Interviewer: The target is a VRR-NUC domain-containing protein from unclassified Caudoviricetes.

Target sequence: MTPEGKVKKFIDKYMAEHFPEAWKYNPPGGAFGKAGVPDKFFLYKGVLIAIEAKAEDGKPTKLQLRNLQQLKEQGAIAAIVKGENLERMDQIRKAVKELLVKRGVETW

Starting nanobody, numbered sequentially along the chain: QVQLQESGGGLVQPGGSLRLSCAASGSISGFDLVGWYRQPPGKQREWVATINDDDDTGYADSVKGRFAISRDNAKNTVYLQMNDLKPEDTAVYYCNAATLVGSSWGQGTQVTVSS

Predicted structure:
């Protein structure tokens, strides 16, 4: 399994543990996929979470950066996760909770 | 919500240089993404450059090799160094800075490249 593949599996495990009811979608590559879209999308209680997985030393392409910026402009939580970075995933989870509170969806 | 103030615009001759600054007010740990955009006269706003919190960068093809985006985390400021300016670079330049939870736009700074 590639280093980036390990990061994708780590993200899946984390998200399954903390957001088991989220709708999930991994966009396809190739001729029918859009260039530079994040590897993983999760929809949880109206919050779109878009994650680009990278190996620890990986760099995003300009198209990946462009897509993340556009997603953020539209209100998504869009992030790069480099390596099996638990602290980064915890930051994403905290951001989801904050946004749910702001939108009045929070039941905590 | 981060407030942003662009500065450094002005009138410059073709081939000249300008450095734009985007200073953030308020403190949040790390910008997740900061981008520069521009709106030429009579046209839609277009993307110019982006930098993330790991200093990865991306540029529009029209500015690659002439413009350089950078950041100074101690000053909460992002810069756009613009070299070899052309009349086509004339626009209002805006910055957008985003955290995981939201983003903000600056007010814009005018860049005019004319003889």

Designer: Every structure and outcome here is computed, and none comes from a laboratory measurement.

Interviewer: What does Asn52Thr do in the nanobody's CDR2?

Designer: Its predicted effect is positive, and the variant becomes the current lead. Asn52 rests against the target's Leu65, whereas threonine only grazes Leu65 and Ile80. Binder Asp32 also stops packing against target Lys72. A less polar side chain may suit this hydrophobic patch, but the contacts alone don't explain the gain.

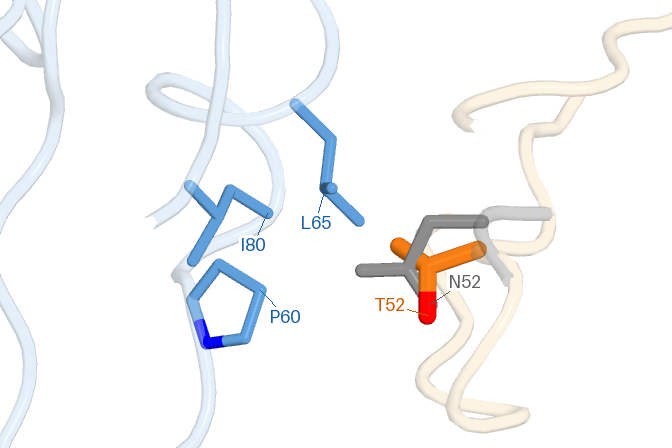
Asn52Thr near target Leu65 and Ile80, with the old side chain gray, the new one orange and target residues blue. Here and below, any dashes link polar atoms that lie close in one sampled model; a bond that most other predictions lack is treated as absent in the text.

Interviewer: What about Asp56Ile in CDR2 plus Val101Ile in CDR3?

Designer: The pair is predicted to destabilize the complex severely, with no reliable binding arrangement. In the current lead, Asp56 forms salt bridges with target Lys59 and Lys82 and leans on Pro60, while Val101 meets target Ala95, Glu98 and Leu99. Isoleucine cannot pair with lysine's charge, so I suspect position 56, though neither substitution is isolated.

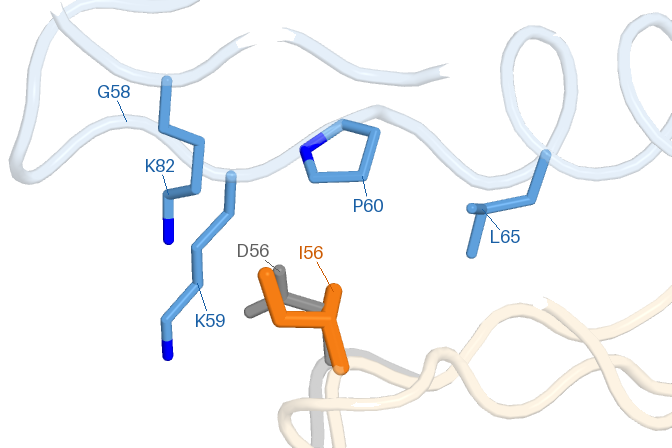
Asp56Ile beside target Lys59, Pro60 and Lys82.

Interviewer: And Ala98Ser+Leu100Val, both in CDR3?

Designer: The predicted effect is negative. Serine keeps alanine's contact with target Lys72. Valine, shorter than leucine, still reaches target Gln91 and Ile92 but misses Ala95. Binder Val101 loses target Leu99, and the salt bridge to target Arg88 passes from binder Asp32 to Asp53. Thinner packing along this target helix is a plausible cause.

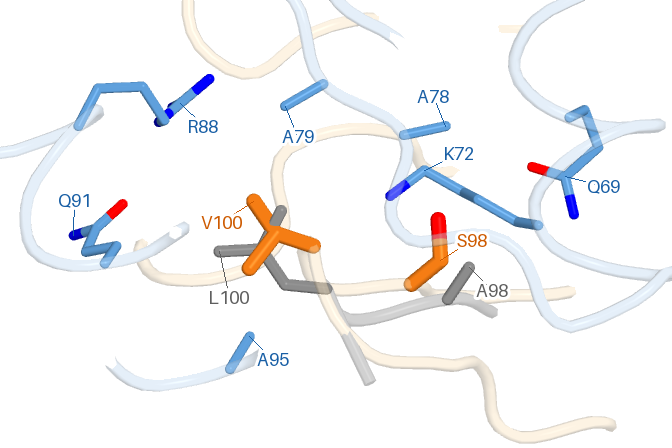
Ala98Ser+Leu100Val with target Lys72, Arg88, Gln91 and Ala95.

Interviewer: How does Leu100Gly fare by itself?

Designer: Strong destabilization is predicted, and the nanobody has no dependable placement. Glycine removes the side chain lying against target Gln91, Ile92 and Ala95, and makes the loop more flexible. As this is the only change, it suggests that Leu100 is an anchor.

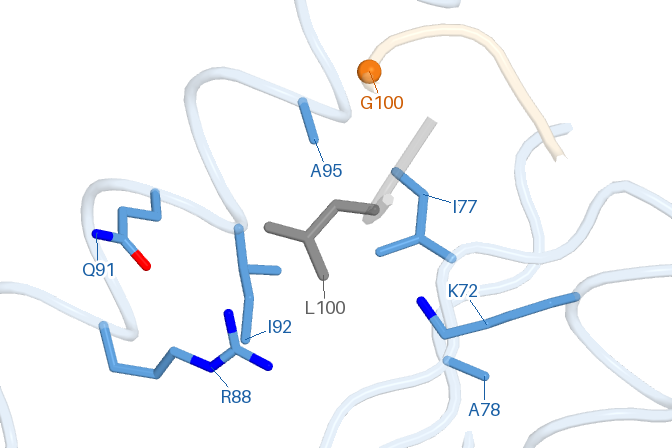
Leu100Gly laid onto the earlier design's pose, near target Gln91, Ile92 and Ala95.

Interviewer: What happens with Thr52Tyr+Ala98Met?

Designer: The predicted effect is strongly negative, leaving the binding geometry uncertain. Thr52 brushes target Leu65 and Ile80, and Ala98 sits against target Lys72. Both replacements are much larger, so crowding is possible, but I can't say at which site.

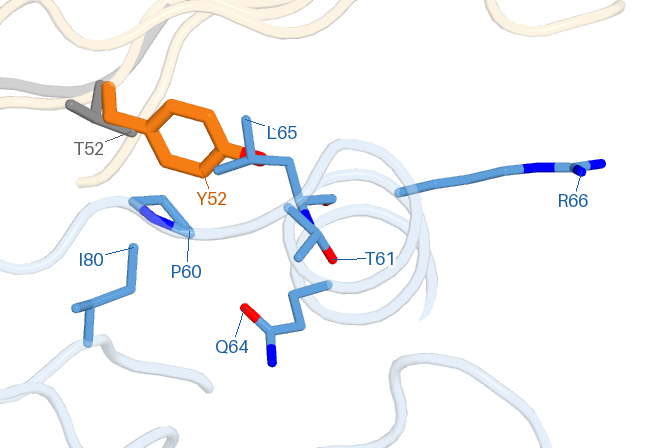
Thr52Tyr laid onto the earlier design's pose, near target Pro60, Leu65 and Ile80.

Interviewer: Take Gly35Val in CDR1 with Asn96Arg+Leu100Glu in CDR3.

Designer: Together they are predicted to destabilize the complex greatly, and no credible pose emerges. Gly35 and Asn96 lie just within reach of target Gln69, and both gain bulk. Glutamate puts a charge where leucine covers target Ile92 and Ala95. That looks costly, although any of these substitutions could contribute.

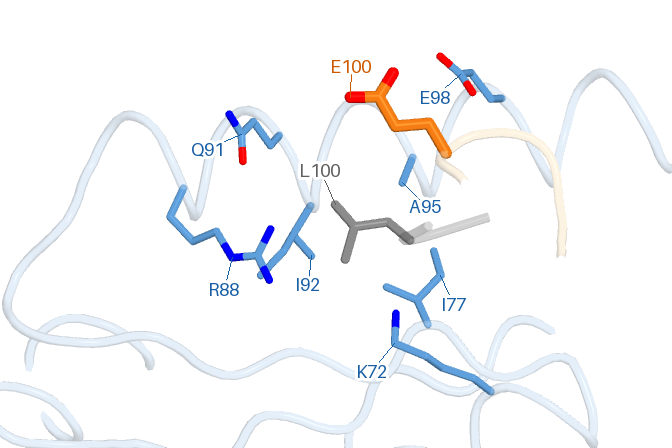
Leu100Glu laid onto the earlier design's pose, near target Gln91, Ile92, Ala95 and Glu98.

Interviewer: What is the prediction for Asn96Ser+Ala98Leu?

Designer: A large negative effect, without a trustworthy model of the complex. Serine shortens a residue that hardly meets target Gln69, while leucine adds a branched side chain beside target Lys72. The loop's shape might be disturbed, but those modest original contacts don't account for so large a loss.

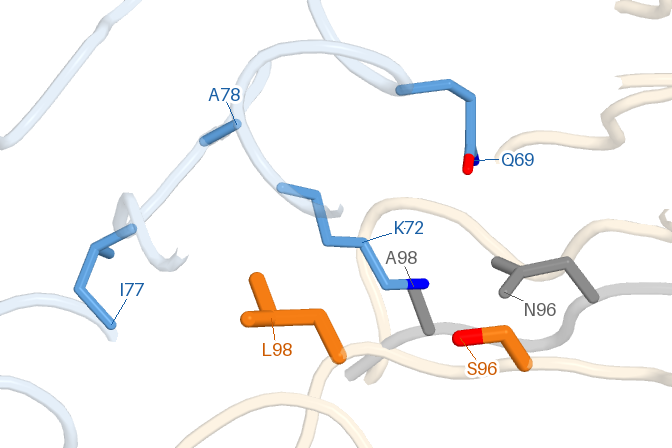
Asn96Ser+Ala98Leu near target Gln69, Lys72 and Ile77.

Interviewer: How about Thr52Asp+Val101Ile?

Designer: This variant is predicted to destabilize the complex sharply. Aspartate presses on target Leu65, which threonine only skims, placing a charge against a hydrophobic side chain. Ile101 keeps target Ala95 but loses Glu98 and Leu99. The cost of shielding aspartate from water may matter, and the lost CDR3 contacts could be either cause or consequence.

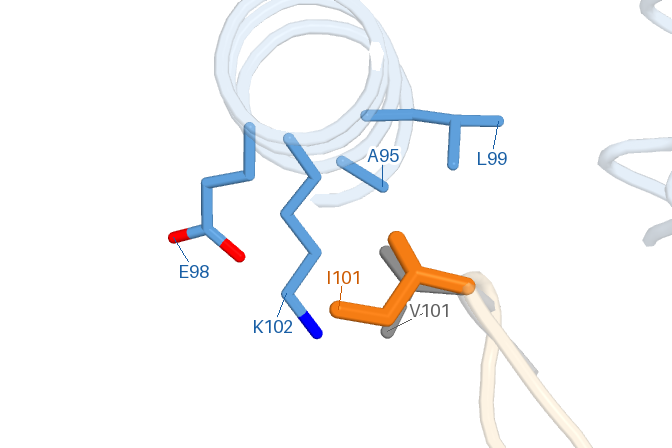
Val101Ile beside target Ala95, Glu98 and Leu99.

Interviewer: What comes of Asp32Glu in CDR1 plus Leu100Asn?

Designer: The predicted effect is heavily negative, with no well-defined docking. Asp32 pairs with target Lys72 and Arg88, and glutamate preserves its charge but changes its reach. Asparagine is close to leucine in size but polar, probably a poor partner for target Ile92 and Ala95. Their separate costs are unknown.

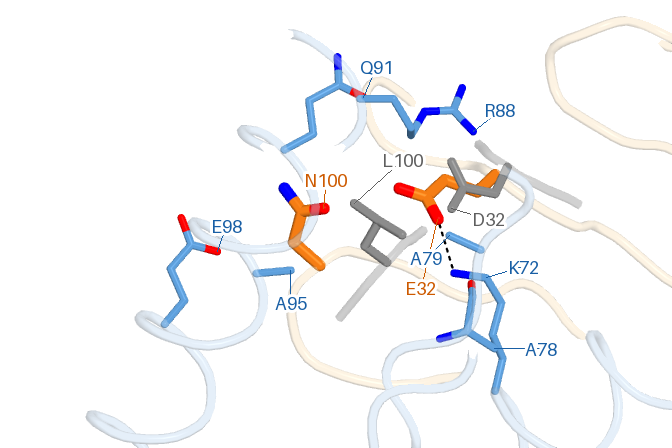
Asp32Glu+Leu100Asn with target Lys72, Arg88, Gln91 and Ala95.

Interviewer: Consider Leu33Tyr in CDR1 with Thr57Val+Tyr59Phe in CDR2.

Designer: Major destabilization is predicted, and the partners find no convincing fit. Leu33 nestles against target Leu68, Gln69 and Lys72, where a rigid ring may lack room. The other substitutions remove hydroxyl groups from residues only marginally touching target Leu65 and Lys62, respectively. That makes position 33 my main suspect, though it isn't isolated.

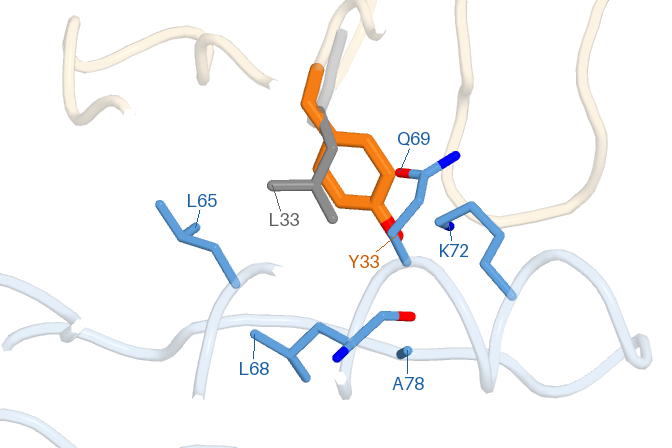
Leu33Tyr among target Leu65, Leu68, Gln69 and Lys72.

Interviewer: And Asp54Glu in CDR2 together with Ala98Tyr?

Designer: The predicted effect is roughly neutral, so the current lead stays. Glutamate preserves the salt bridge to target Lys82. Tyrosine keeps target Lys72, extends to Gln69 and Glu73, and hydrogen-bonds to Glu73, while binder Asp32 regains its packing on Lys72. Position 98 can evidently accept a large residue, yet the added contacts bring no net benefit.

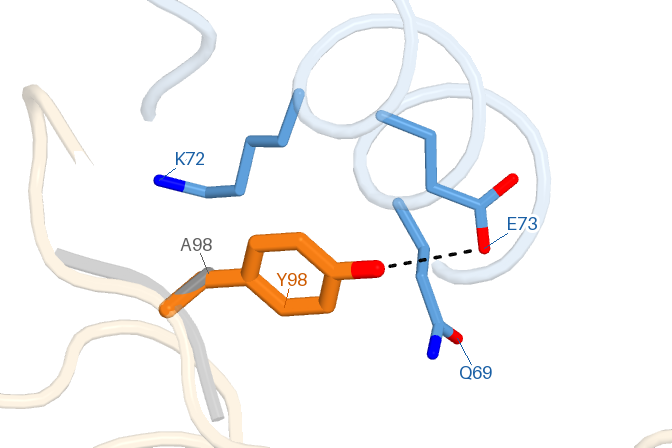
Ala98Tyr beside target Gln69, Lys72 and Glu73.

Interviewer: What does Asp32Asn+Asp56Gly+Ala98Leu do?

Designer: It is predicted to destabilize the complex badly, leaving no reliable pose. The binder gives up the charge facing target Lys72 and Arg88, and also the one facing Lys59 and Lys82. That probably hurts on such a basic surface, but Ala98Leu, beside Lys72, appears in an earlier unfavorable variant and may share the blame.

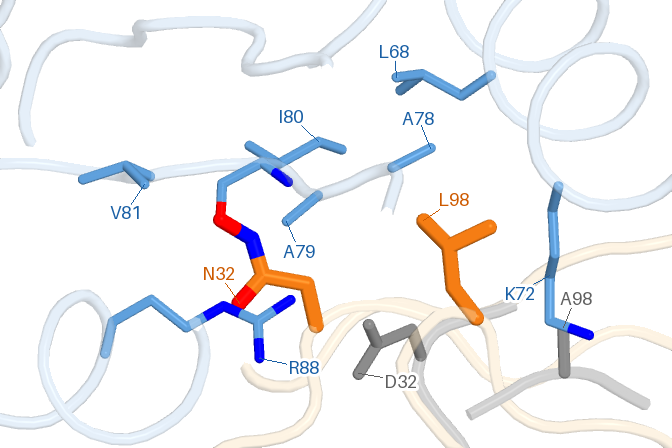
Asp32Asn+Ala98Leu near target Leu68, Lys72 and Arg88.

Interviewer: What about Asp56Arg+Ala98Pro?

Designer: Here the predicted effect is very negative, and the nanobody's placement is unresolved. Arginine brings positive charge to target Lys59 and Lys82, likely turning attraction into repulsion. Proline constrains the CDR3 backbone next to binder Thr99, whose backbone hydrogen-bonds to target Lys72. Either could be responsible.

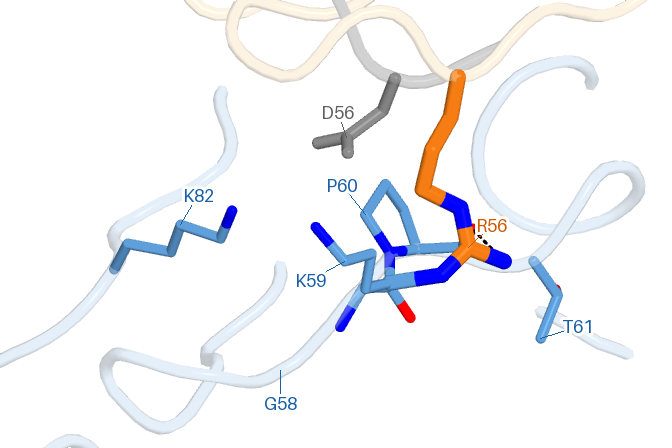
Asp56Arg near target Lys59, Pro60 and Lys82.

Interviewer: How does Tyr59Glu+Leu100Tyr compare?

Designer: Predicted stability is essentially unchanged, and the variant isn't kept. Position 59 still only brushes target Lys62. Tyr100 loses target Ile92 but packs against Gln91 and Ala95 and adds a hydrogen bond to Gln91. Binder Asp53 replaces Asp32 as the partner of target Arg88. I infer that a large ring can cover enough of this helix to stand in for leucine.

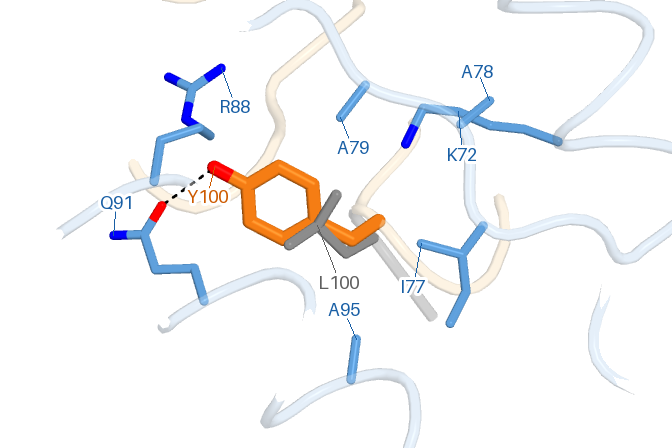
Leu100Tyr with target Arg88, Gln91 and Ala95.

Interviewer: What happens with Leu33Met plus Gly102Arg in CDR3?

Designer: They are predicted to stabilize the complex, and this becomes the current lead. Methionine retains target Leu68, Gln69 and Lys72 and also reaches Leu65, although binder Tyr37, in the framework, stops packing on Gln69. A flexible hydrophobic chain may follow this helix well. Position 102 has no lasting target contact before or after, but arginine could still help indirectly.

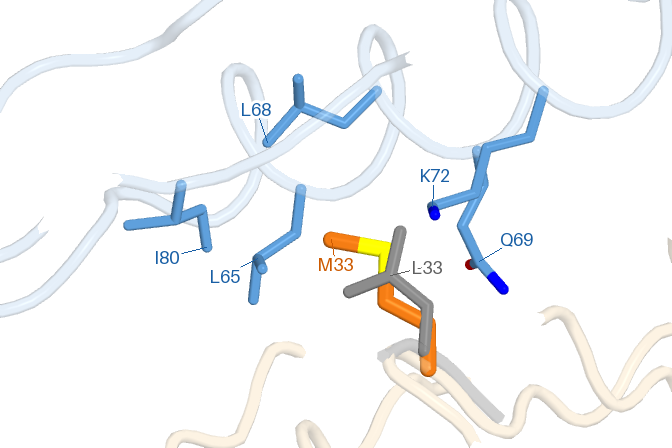
Leu33Met among target Leu65, Leu68, Gln69 and Lys72.

Interviewer: Now Val34Phe in CDR1 with Thr99Gly+Val101Ile in CDR3?

Designer: The predicted effect is positive, and all three carry forward into the current lead. The contacts don't show why. Position 34 still grazes target Gln69, and Ile101 covers target Ala95, Glu98 and Leu99 as valine does. Gly99 keeps the hydrogen bond to target Lys72, which uses the backbone and needs no side chain. Val101Ile is tolerable here, so its earlier partners look more suspect.

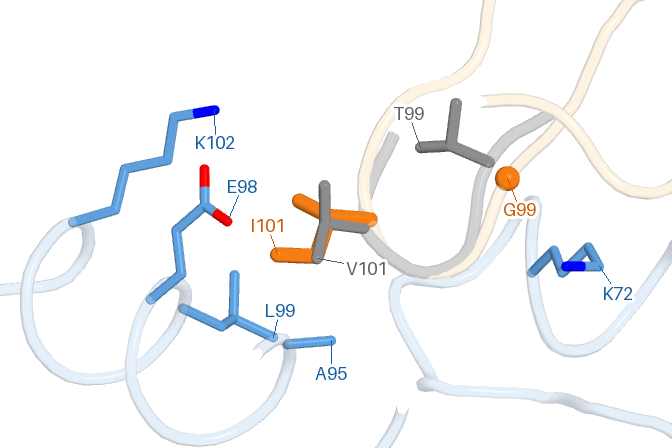
Thr99Gly+Val101Ile with target Lys72, Ala95, Glu98 and Leu99.

Interviewer: What is expected from Met33Asp+Asp54Leu?

Designer: A large destabilization of the complex. Asp33 gains a salt bridge to target Lys72 but gives up methionine's packing along that helix. Leu54 touches target Lys82 without pairing with its charge. Binder Gly99 loses its hydrogen bond, and Ile101 trades target Ala95 for Ile77. The new salt bridge apparently cannot repay these losses.

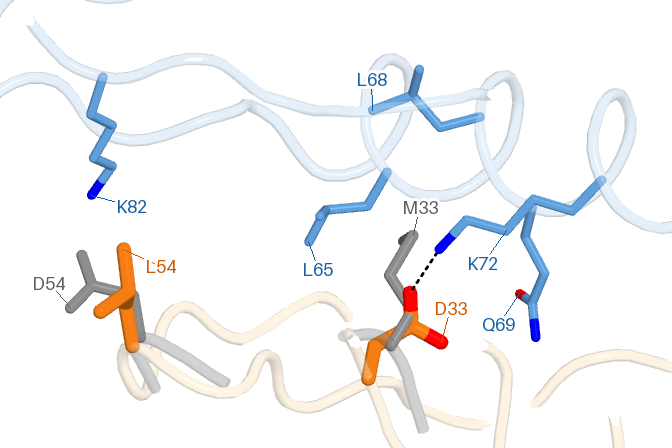
Met33Asp+Asp54Leu with target Leu65, Leu68, Lys72 and Lys82.

Interviewer: And Thr52Asn, which restores the starting residue?

Designer: Its predicted effect is negative, so threonine stays. Asparagine settles against target Leu65 and no longer skims Ile80, while binder Met33 loses Leu65. The amide may be a poor neighbor for this hydrophobic patch. Threonine is now favored over asparagine in two different backgrounds, each time as a lone substitution.

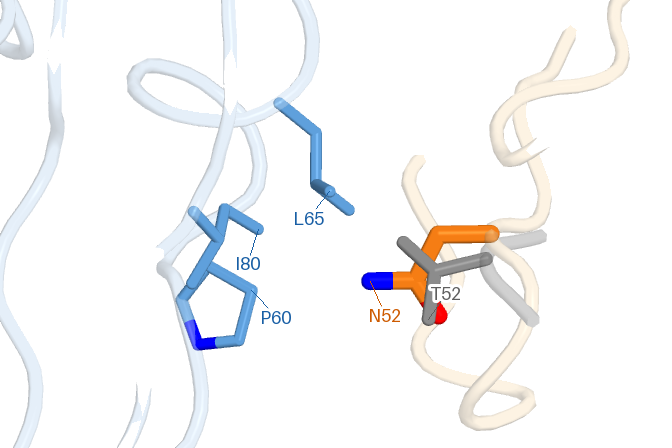
Thr52Asn near target Pro60, Leu65 and Ile80.

Interviewer: What does Met33Ile do?

Designer: The predicted effect is negligible, and methionine is retained. Isoleucine holds target Gln69 and Lys72 but loses Leu65 and Leu68, while framework Trp47 on the binder picks up target Lys62. Methionine's longer reach therefore seems dispensable, provided the replacement remains aliphatic.

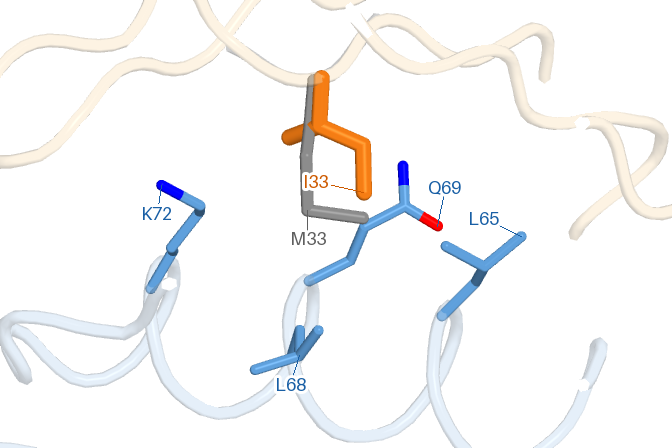
Met33Ile near target Leu65, Leu68, Gln69 and Lys72.

Interviewer: Which design comes out best overall?

Designer: The one carrying Leu33Met+Val34Phe+Asn52Thr+Thr99Gly+Val101Ile+Gly102Arg. It is predicted to form a far more stable complex than the starting nanobody, with a confidently modelled interface.

Final sequence: QVQLQESGGGLVQPGGSLRLSCAASGSISGFDMFGWYRQPPGKQREWVATITDDDDTGYADSVKGRFAISRDNAKNTVYLQMNDLKPEDTAVYYCNAAGLIRSSWGQGTQVTVSS

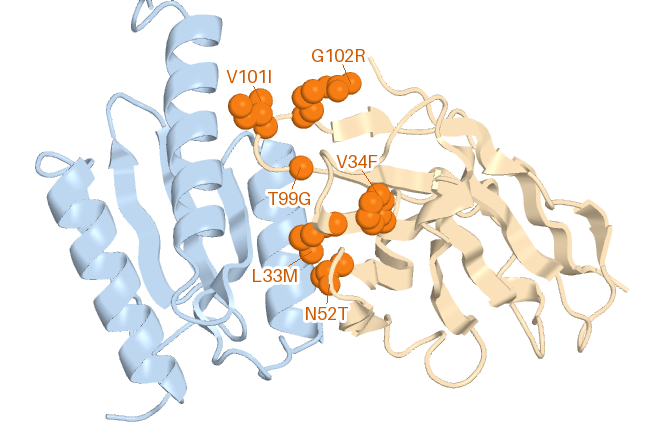
The whole final complex, with the target pale blue, the binder pale orange and side chains that differ from the start as orange spheres.

Interviewer: What does this target want from a binder?

Designer: The predictions favor hydrophobic cover on two helices, supported by acidic residues. Binder Leu100 lies against target Ile77, Gln91, Ile92 and Ala95, and this position appears to need a sizeable, mostly nonpolar side chain, with tyrosine tolerated. Ile101 extends the cover to target Glu98 and Leu99. On the other helix, position 33 suits an aliphatic residue such as methionine or isoleucine against target Gln69 and Lys72. Threonine is favored at 52, near target Leu65.

Among the acids, binder Asp32 pairs with target Lys72 and Arg88, Asp54 and Asp56 with Lys82, and Asp61 with Lys62. Binder Ala98 and the Gly99 backbone also hold Lys72. Binder Tyr37, Trp47 and Thr50 hydrogen-bond to target Gln69, and binder Arg45 pairs with target Glu73, though these positions and 61 are never varied.

The clearest thing to avoid is stripping away the side chain at 100. The predictions also disfavor variants with valine, asparagine or glutamate there, tyrosine or aspartate at 33 or 52, leucine, methionine or proline at 98, or loss of the acid at 32, 54 or 56. Those warnings are less certain, because each comes from substitutions made together.